# Reading a Helical Interface, One Change at a Time

The target was a SAP domain-containing protein from *Staphylococcus*, and the binder was a 67-residue minibinder.

Target sequence: MNLNTDDLITLHTNINRQVGKEIFPSGLRAYGEKSILKSIQKLIEDDKLVIKKDVENSLNYFTVSQLRELLKNNNLPISGTKPKLIQRVKENFGSIQNIELPSYYDATDEGIFLIRDTKYLMHFITSWDHISYKQAFYIAEHYIDNTCEDKILAIYDYKLSKKDNNNDLMAIYRALWVLLQS

Starting binder sequence: EEDPFEVIKERLEDFLRKFEDGDGSIEDAKEFFKEFSDILKDFGPDDMVKIIRLLIKIFRVLRRNQS

Backbone model:
């Protein structure tokens, strides 16, 4: 497919996130709003994400202040915790007019499978073991069986087969130590 | 004494067998890692690869048993 590593990271960070509040991990690279939205559009066109809007889930994206304003404007009590406010809106939804529910991103069945299959990337976005997330993706796509249960360890095993030098080998050793700690 | 690589290799193979038999713990693996980290860096690349590959086998057993 035409999804690159930044599209895949965008999938992981925007599932169950409100439309209009899209995110990409800060500090990883410069990836502006246009790039994020382009990745999301690719994910929707490739049937990995879908935009949803429904009473059951959309209310979670309101703030407490927004929920209270909505209730107040419809002469309903504004007391209680956020879950209580959400439930009150749900119970009275038929009588609340002109509510504009937030839209959010959800994974399709294919998106859930892709998230599971590419979860290893999220390990390598914070790793300091001389293996970038782009290198990890390249290795996984070209040298590792797509049925492999533990792609993180398979990527380290592959890098061992390339025998670079003691410093690179010690970096892998330290990365395994860090992985063991988690 | 004799070859430090053979000492470490033999201990790691014993440790792997312990894990395969269900007697190993993650705390044991952590202490083992800490104990040999300084010695490992003095080995040549070929020996380091062999030792690290044994560690990956241990980790694979550990992560399978935990998940």
């Amino acid at each position: 497919m035409n999804l690159n590593t930044d599209d895949l990271i965008t999938l992981h960070t925007n599932i169950n996130r409100q439309v209009g509040k899209e995110i990409f991990p800060s500090g990883l690279r410069a990836y502006g709003e246009k790039s994020i939205l382009k990745s999301i559009q690719k994910l929707i066109e490739d049937d990995k994400l879908v935009i949803k809007k429904d009473v059951e889930n959309s209310l979670n994206y309101f703030t407490v202040s927004q929920l209270r304003e909505l209730l107040k404007n419809n002469n309903l009590p504004i007391s209680g915790t956020k879950p209580k406010l959400i439930q009150r809106v749900k119970e009275n939804f038929g009588s609340i007019q002109n509510i504009e529910l937030p839209s959010y991103y959800d994974a399709t069945d294919e998106g859930i499978f892709l998230i599971r299959d590419t979860k290893y990337l999220m390990h390598f976005i914070t790793s300091w073991d001389h293996i970038s997330y782009k290198q990890a993706f390249y290795i996984a796509e070209h040298y590792i069986d797509n049925t492999c249960e533990d792609k993180i360890l398979a990527i380290y095993d592959y890098k061992l087969s390339k025998k670079d030098n003691n410093n690179d080998l010690m970096a892998i050793y330290r990365a395994l130590w860090v992985l063991l700690q988690s | 004494e004799e070859d430090p690589f053979e000492v470490i290799k033999e201990r790691l193979e014993d440790f792997l067998r312990k894990f395969e038999d269900g007697d190993g713990s993650i705390e044991d693996a952590k202490e083992f890692f800490k104990e040999f980290s300084d010695i490992l860096k003095d080995f040549g690349p070929d020996d380091m690869v062999k030792i690290i590959r044994l560690l990956i086998k241990i980790f694979r057993v550990l992560r399978r048993n935990q998940s």

The site lay near the target's C-terminus, on two helices and the loops beside them. Most of it was greasy: L153, L160, L169, M170, L176 and L180, with the aromatics Y156, Y173 and W177. Two acidic residues, D150 and D157, added negative charge. The binder covered this surface with its helices 2 and 3. F33, L40, I52, I56 and F59 supplied hydrophobic contacts, while R53 and R63 formed salt bridges with the target's D157 and D150.

All structures and binding outcomes here were computed from predicted interfaces; nothing was measured in the lab.

## 1. G44N + R63H

Binder G44, in the loop before helix 3, only grazed the target's N166. R63, on helix 3, formed a salt bridge with target D150 and packed against L153 and L179.

The G44N + R63H mutant was predicted to bind the target just as the current lead did, so the lead stayed. N44 still only grazed N166. H63 lost the packing but kept a hydrogen bond to D150, and that polar link may have been enough.

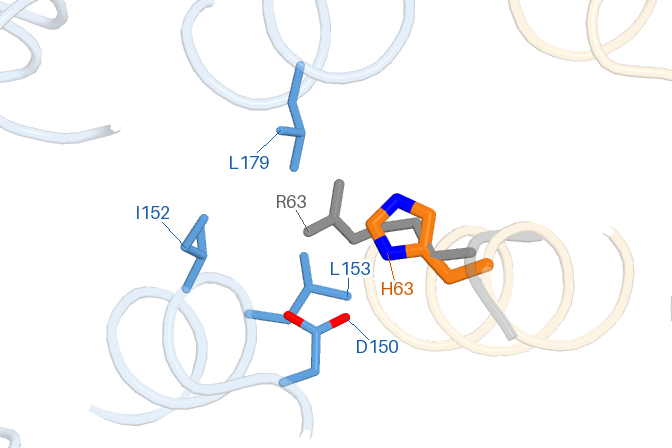
R63H, shown with target residues D150, L153 and L179; the old side chain is gray, the new one orange and the target blue. Here and below, any dashes link polar atoms that lie close in one sampled model; only those that persist from model to model count as bonds in the text.

## 2. I56V + R60E

Both positions were on helix 3. I56 packed against the target's Y156, D157 and L176, and R60 lay against L153.

The modeled complex suggested that I56V + R60E loosened binding relative to the current lead, which was kept. V56 reached only L176, while E60 still packed against L153. Valine's smaller side chain probably explains the lost contacts, though the pair leaves each change's share of the result unknown.

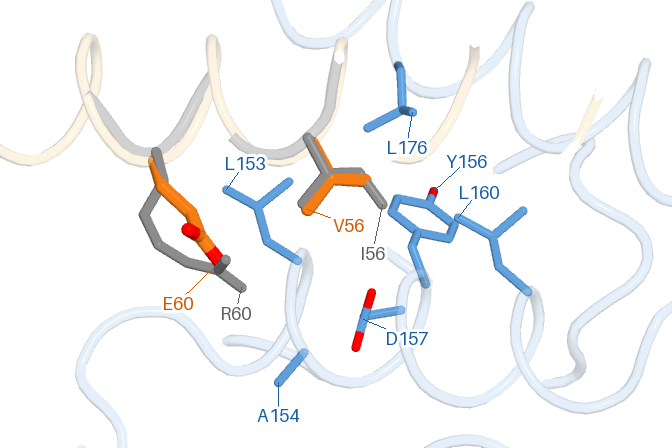
I56V and R60E, shown with target residues L153, Y156, D157 and L176.

## 3. R53A

R53, on helix 3, formed a salt bridge with target D157. Alanine removed both the charge and most of the side chain.

The R53A mutant was predicted to bind about as well as the current lead, which remained in place. A53 merely brushed the target's L160, but the neighboring binder residue R60 now formed a salt bridge with D157. That substitution of one arginine for another likely offset the loss.

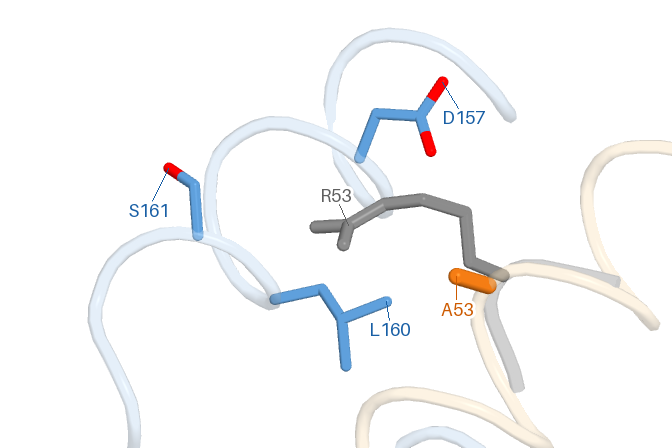
R53A, shown with target residues D157, L160 and S161.

## 4. A29K + I52D + R60Q

On helix 2, A29 packed against target L180. On helix 3, I52 sat among L160, L169 and Y173, and R60 lay against L153.

Predicted binding deteriorated after A29K + I52D + R60Q, and the lead was unchanged. The binder shifted on the target. K29 had no steady contact, Q60 kept L153, and D52 touched only Y173, which it also hydrogen-bonded. A negative charge in a greasy pocket is a plausible cause, but the three changes were not separated.

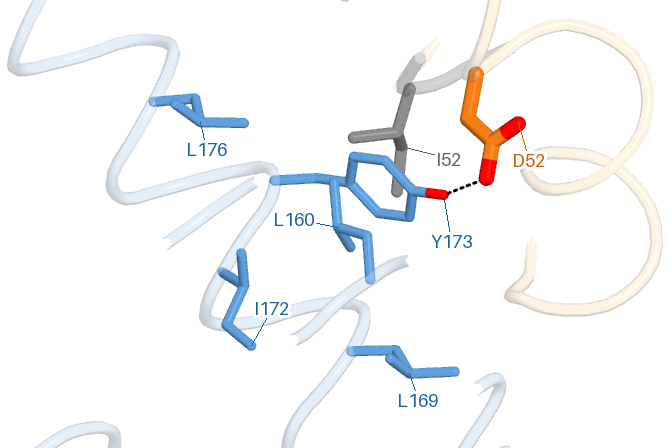
I52D, shown with target residues L160, L169 and Y173.

## 5. F36Y + R63E

F36, on helix 2, grazed the target's Y173. R63 held its salt bridge with D150 and packed against L153 and L179.

The predicted call on F36Y + R63E was a large reduction in binding, so the lead stood. The model could not place this mutant reliably, leaving no new contacts to interpret. E63 would set a negative charge against the negative D150, a likely source of trouble, although F36Y may have contributed.

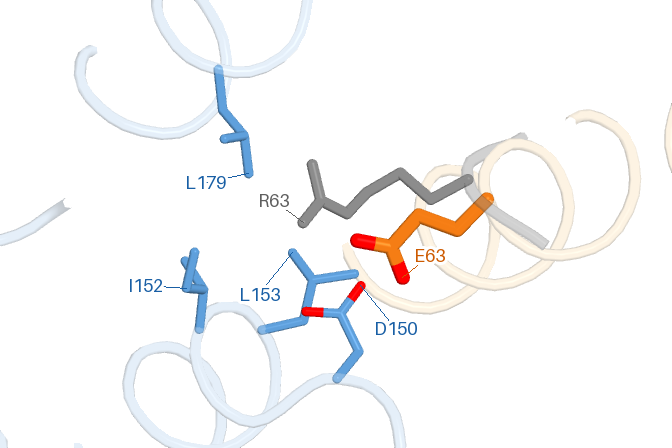
R63E, laid onto the earlier design's pose, with target residues D150, L153 and L179.

## 6. S37G + M48Q

S37, on helix 2, packed against target Y173. M48, on helix 3, touched N166, L169 and M170.

Against the target, S37G + M48Q made for a better binder by prediction, and this mutant became the current lead. G37 formed a backbone hydrogen bond to Y173, while Q48 kept only L169. Elsewhere, R53 gained contact with S161, but I26 and F33 lost some packing. The new hydrogen bond may have helped; the contacts as a whole do not clearly explain the gain.

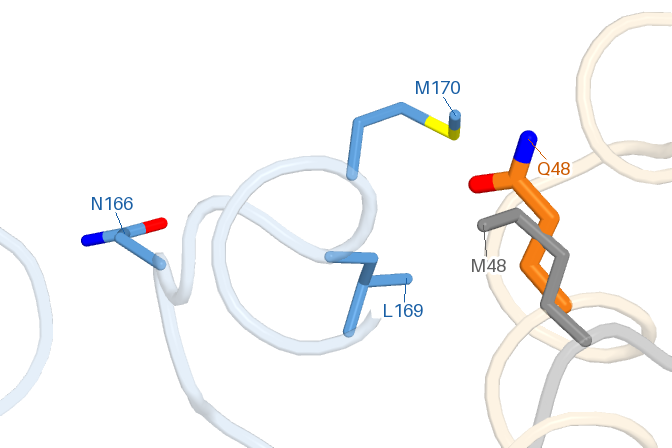
M48Q, shown with target residues N166, L169 and M170.

## 7. F33Y + I52K + F59Y

F33, on helix 2, made a backbone hydrogen bond to target Y173 and packed against W177 and L180. On helix 3, I52 touched L160 and L169, and F59 packed against L153, L176, L179 and L180.

The F33Y + I52K + F59Y mutant was predicted to bind far less avidly than the current lead, which was retained. No reliable placement emerged. All three changes added polarity to a greasy surface, which probably hurt, but no single one can be blamed.

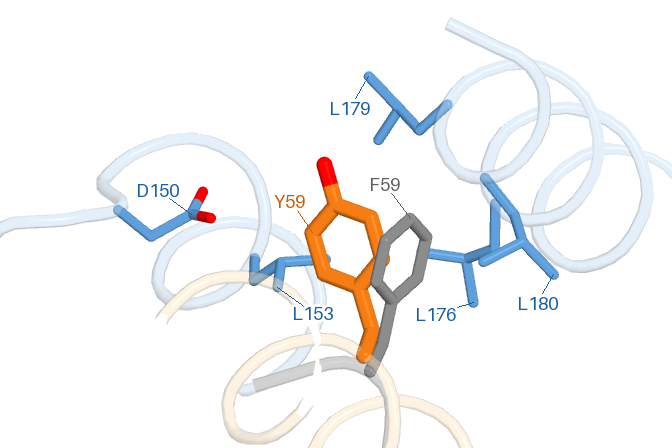
F59Y, laid onto the earlier design's pose, with target residues L153, L176, L179 and L180.

## 8. K30M + P45I + R60S

K30, on helix 2, packed against target W177, L180 and Q181. On helix 3, P45 grazed L169 and R60 lay against L153.

The modeled complex suggested that K30M + P45I + R60S loosened binding considerably, so the lead did not change. M30 lost Q181, I45 packed more firmly on L169, and S60 hardly reached L153. These modest shifts do not account for so large a drop.

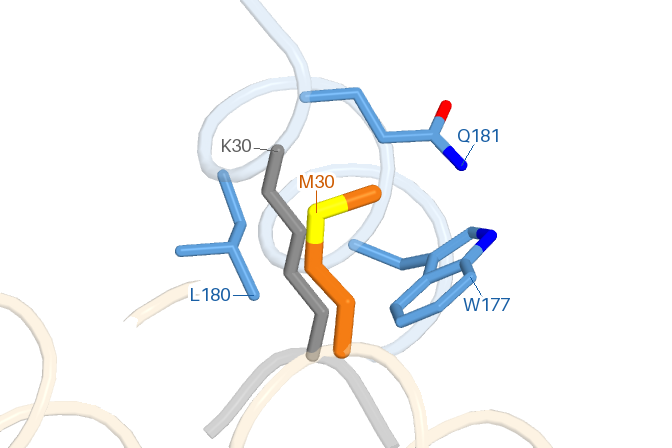
K30M, shown with target residues W177, L180 and Q181.

## 9. L40D

L40, on helix 2, packed against the target's M170 and Y173. The change put a charged side chain in place of a greasy one.

The L40D mutant was predicted to bind about as well as the current lead, which stayed. D40 kept M170 but lost Y173. Around it, binder residues A29, F33 and I39 gained packing, while F33 lost its backbone hydrogen bond. Those gains may have balanced the losses.

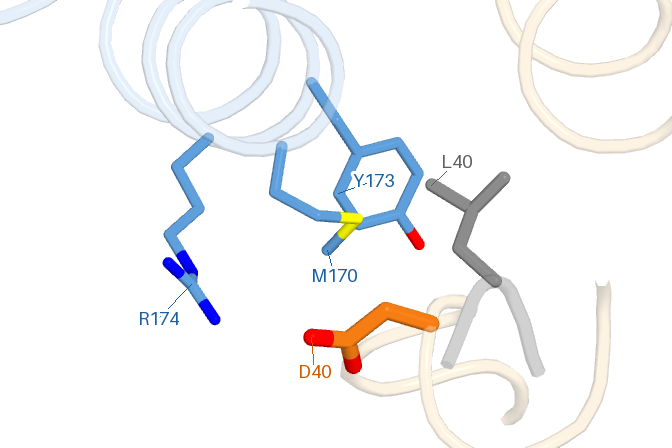
L40D, shown with target residues M170 and Y173.

## 10. F36L + L40F + I56F

On helix 2, F36 grazed target Y173 and L40 packed against M170 and Y173. On helix 3, I56 touched Y156, D157 and L176.

Predicted binding deteriorated after F36L + L40F + I56F, leaving the lead as it was. Yet contacts increased: L36 packed on Y173, F40 added L169, and F56 added L153, L160 and I172. The extra bulk may have fitted poorly, but the contact pattern alone does not explain the result.

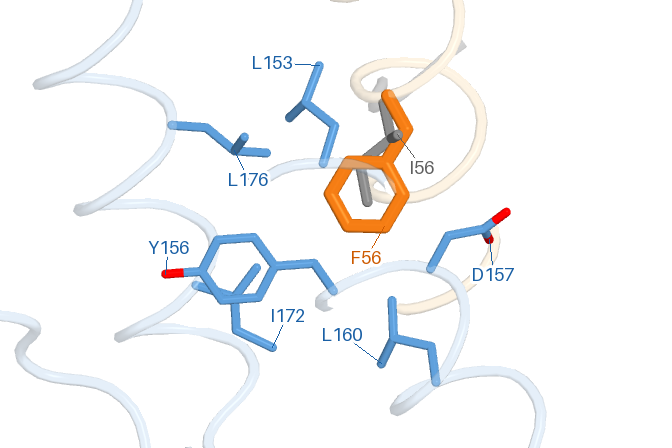
I56F, shown with target residues L153, Y156, D157, L160, I172 and L176.

## 11. I26V + P45N + R53G

I26, on helix 2, grazed target L180, and P45, on helix 3, grazed L169. R53 formed a salt bridge with D157 and packed against L160 and S161.

The predicted call on I26V + P45N + R53G was reduced binding, and the lead was kept. V26 was no closer to L180, N45 made only glancing contacts, and G53 scarcely met L160. R60 again formed a salt bridge with D157, so the loss of R53's charge does not by itself explain the outcome.

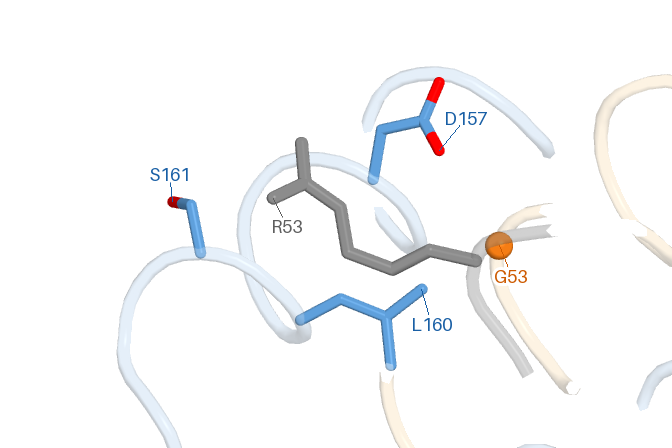
R53G, shown with target residues D157, L160 and S161.

## 12. R60L

R60, on helix 3, packed against target L153. In the current lead, R53 already held the salt bridge with D157.

Against the target, R60L made for a better binder by prediction, and it became the current lead. L60 still packed against L153, with no other contact change. A greasy side chain probably suits this leucine better than a charged one, and here the change stood alone.

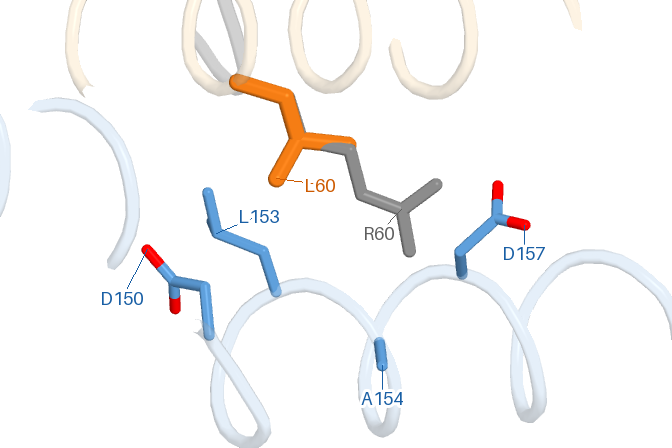
R60L, shown with target residues D150, L153 and D157.

## 13. A29L + V49R + F59M

A29, on helix 2, grazed target L180. On helix 3, V49 packed against L160 and L169, and F59 against L153, L176, L179 and L180.

The A29L + V49R + F59M mutant was predicted to bind more avidly than the current lead and replaced it. L29 now packed on L180, R49 kept only L160, and M59 retained all four of F59's contacts. F33 and K41 also gained packing. Leucine's greater reach at position 29 likely helped, but the credit cannot be divided.

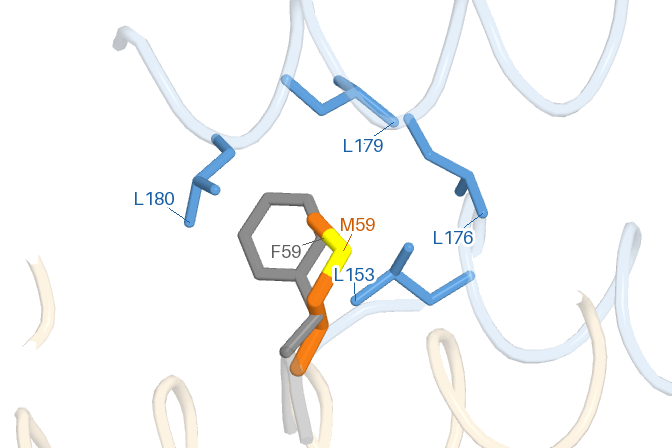
F59M, shown with target residues L153, L176, L179 and L180.

## 14. F33W + L55M + R63M

F33, on helix 2, made its backbone hydrogen bond to target Y173 and packed against Y173, L176, W177 and L180. On helix 3, L55 touched Y173, while R63 paired with D150 and hydrogen-bonded the backbone of L179.

The modeled complex suggested that F33W + L55M + R63M loosened binding severely, so the lead held. The mutant had no dependable pose. M63 could not replace the charge facing D150, a probable part of the problem, but the other two changes may also matter.

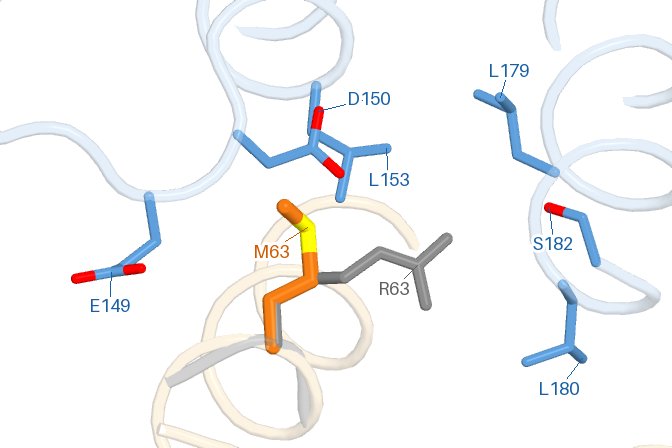
R63M, laid onto the earlier design's pose, with target residues D150, L153, L179 and L180.

## 15. K30R

K30, on helix 2, packed against target W177, L180 and Q181. Arginine kept the positive charge.

The K30R mutant was predicted to bind about as well as the current lead, which was not replaced. R30 kept W177 and L180 and hydrogen-bonded the backbone of L180, but lost Q181. That gain and loss may have roughly cancelled.

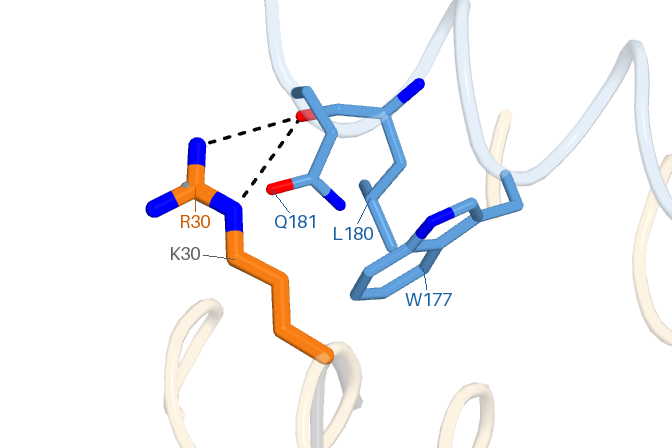
K30R, shown with target residues W177, L180 and Q181.

## The best design

The overall best was the mutant from section 13, carrying A29L, S37G, M48Q, V49R, F59M and R60L. It was predicted to bind far better than the starting design, with a confidently modeled interface.

Final binder sequence: EEDPFEVIKERLEDFLRKFEDGDGSIEDLKEFFKEFGDILKDFGPDDQRKIIRLLIKIMLVLRRNQS

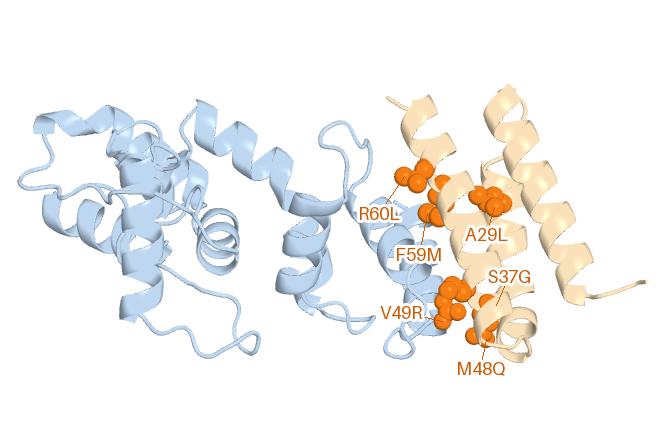
The whole final complex, with the target pale blue, the binder pale orange and the side chains that differ from the start as orange spheres.

## What this target wants from a binder

The predictions favor a greasy core flanked by positive charge. On helix 2, F33 and L40 covered the target's Y173 and its neighbors, and L29 reached L180. On helix 3, I52, I56, M59 and L60 lined the surface from L153 to L180. The clearest single lesson is at position 60, where leucine improved on arginine against L153.

At position 63, a side chain that can engage D150 looks valuable: histidine was tolerated, while mutants with glutamate or methionine fared far worse, always alongside other changes. Position 53 is more forgiving. Alanine was neutral when R60 could reach D157, but that backup is gone now that position 60 is leucine.

The predictions advise against charge at position 52, and against assuming that more contacts mean better binding: I56F came with more contacts in a weaker mutant. Both cautions rest on combined changes. Nor is every greasy position strict, since L40D alone was neutral. At position 30, arginine matched lysine, while methionine appeared only in a much weaker triple mutant, so keeping a positive charge there is the safer choice.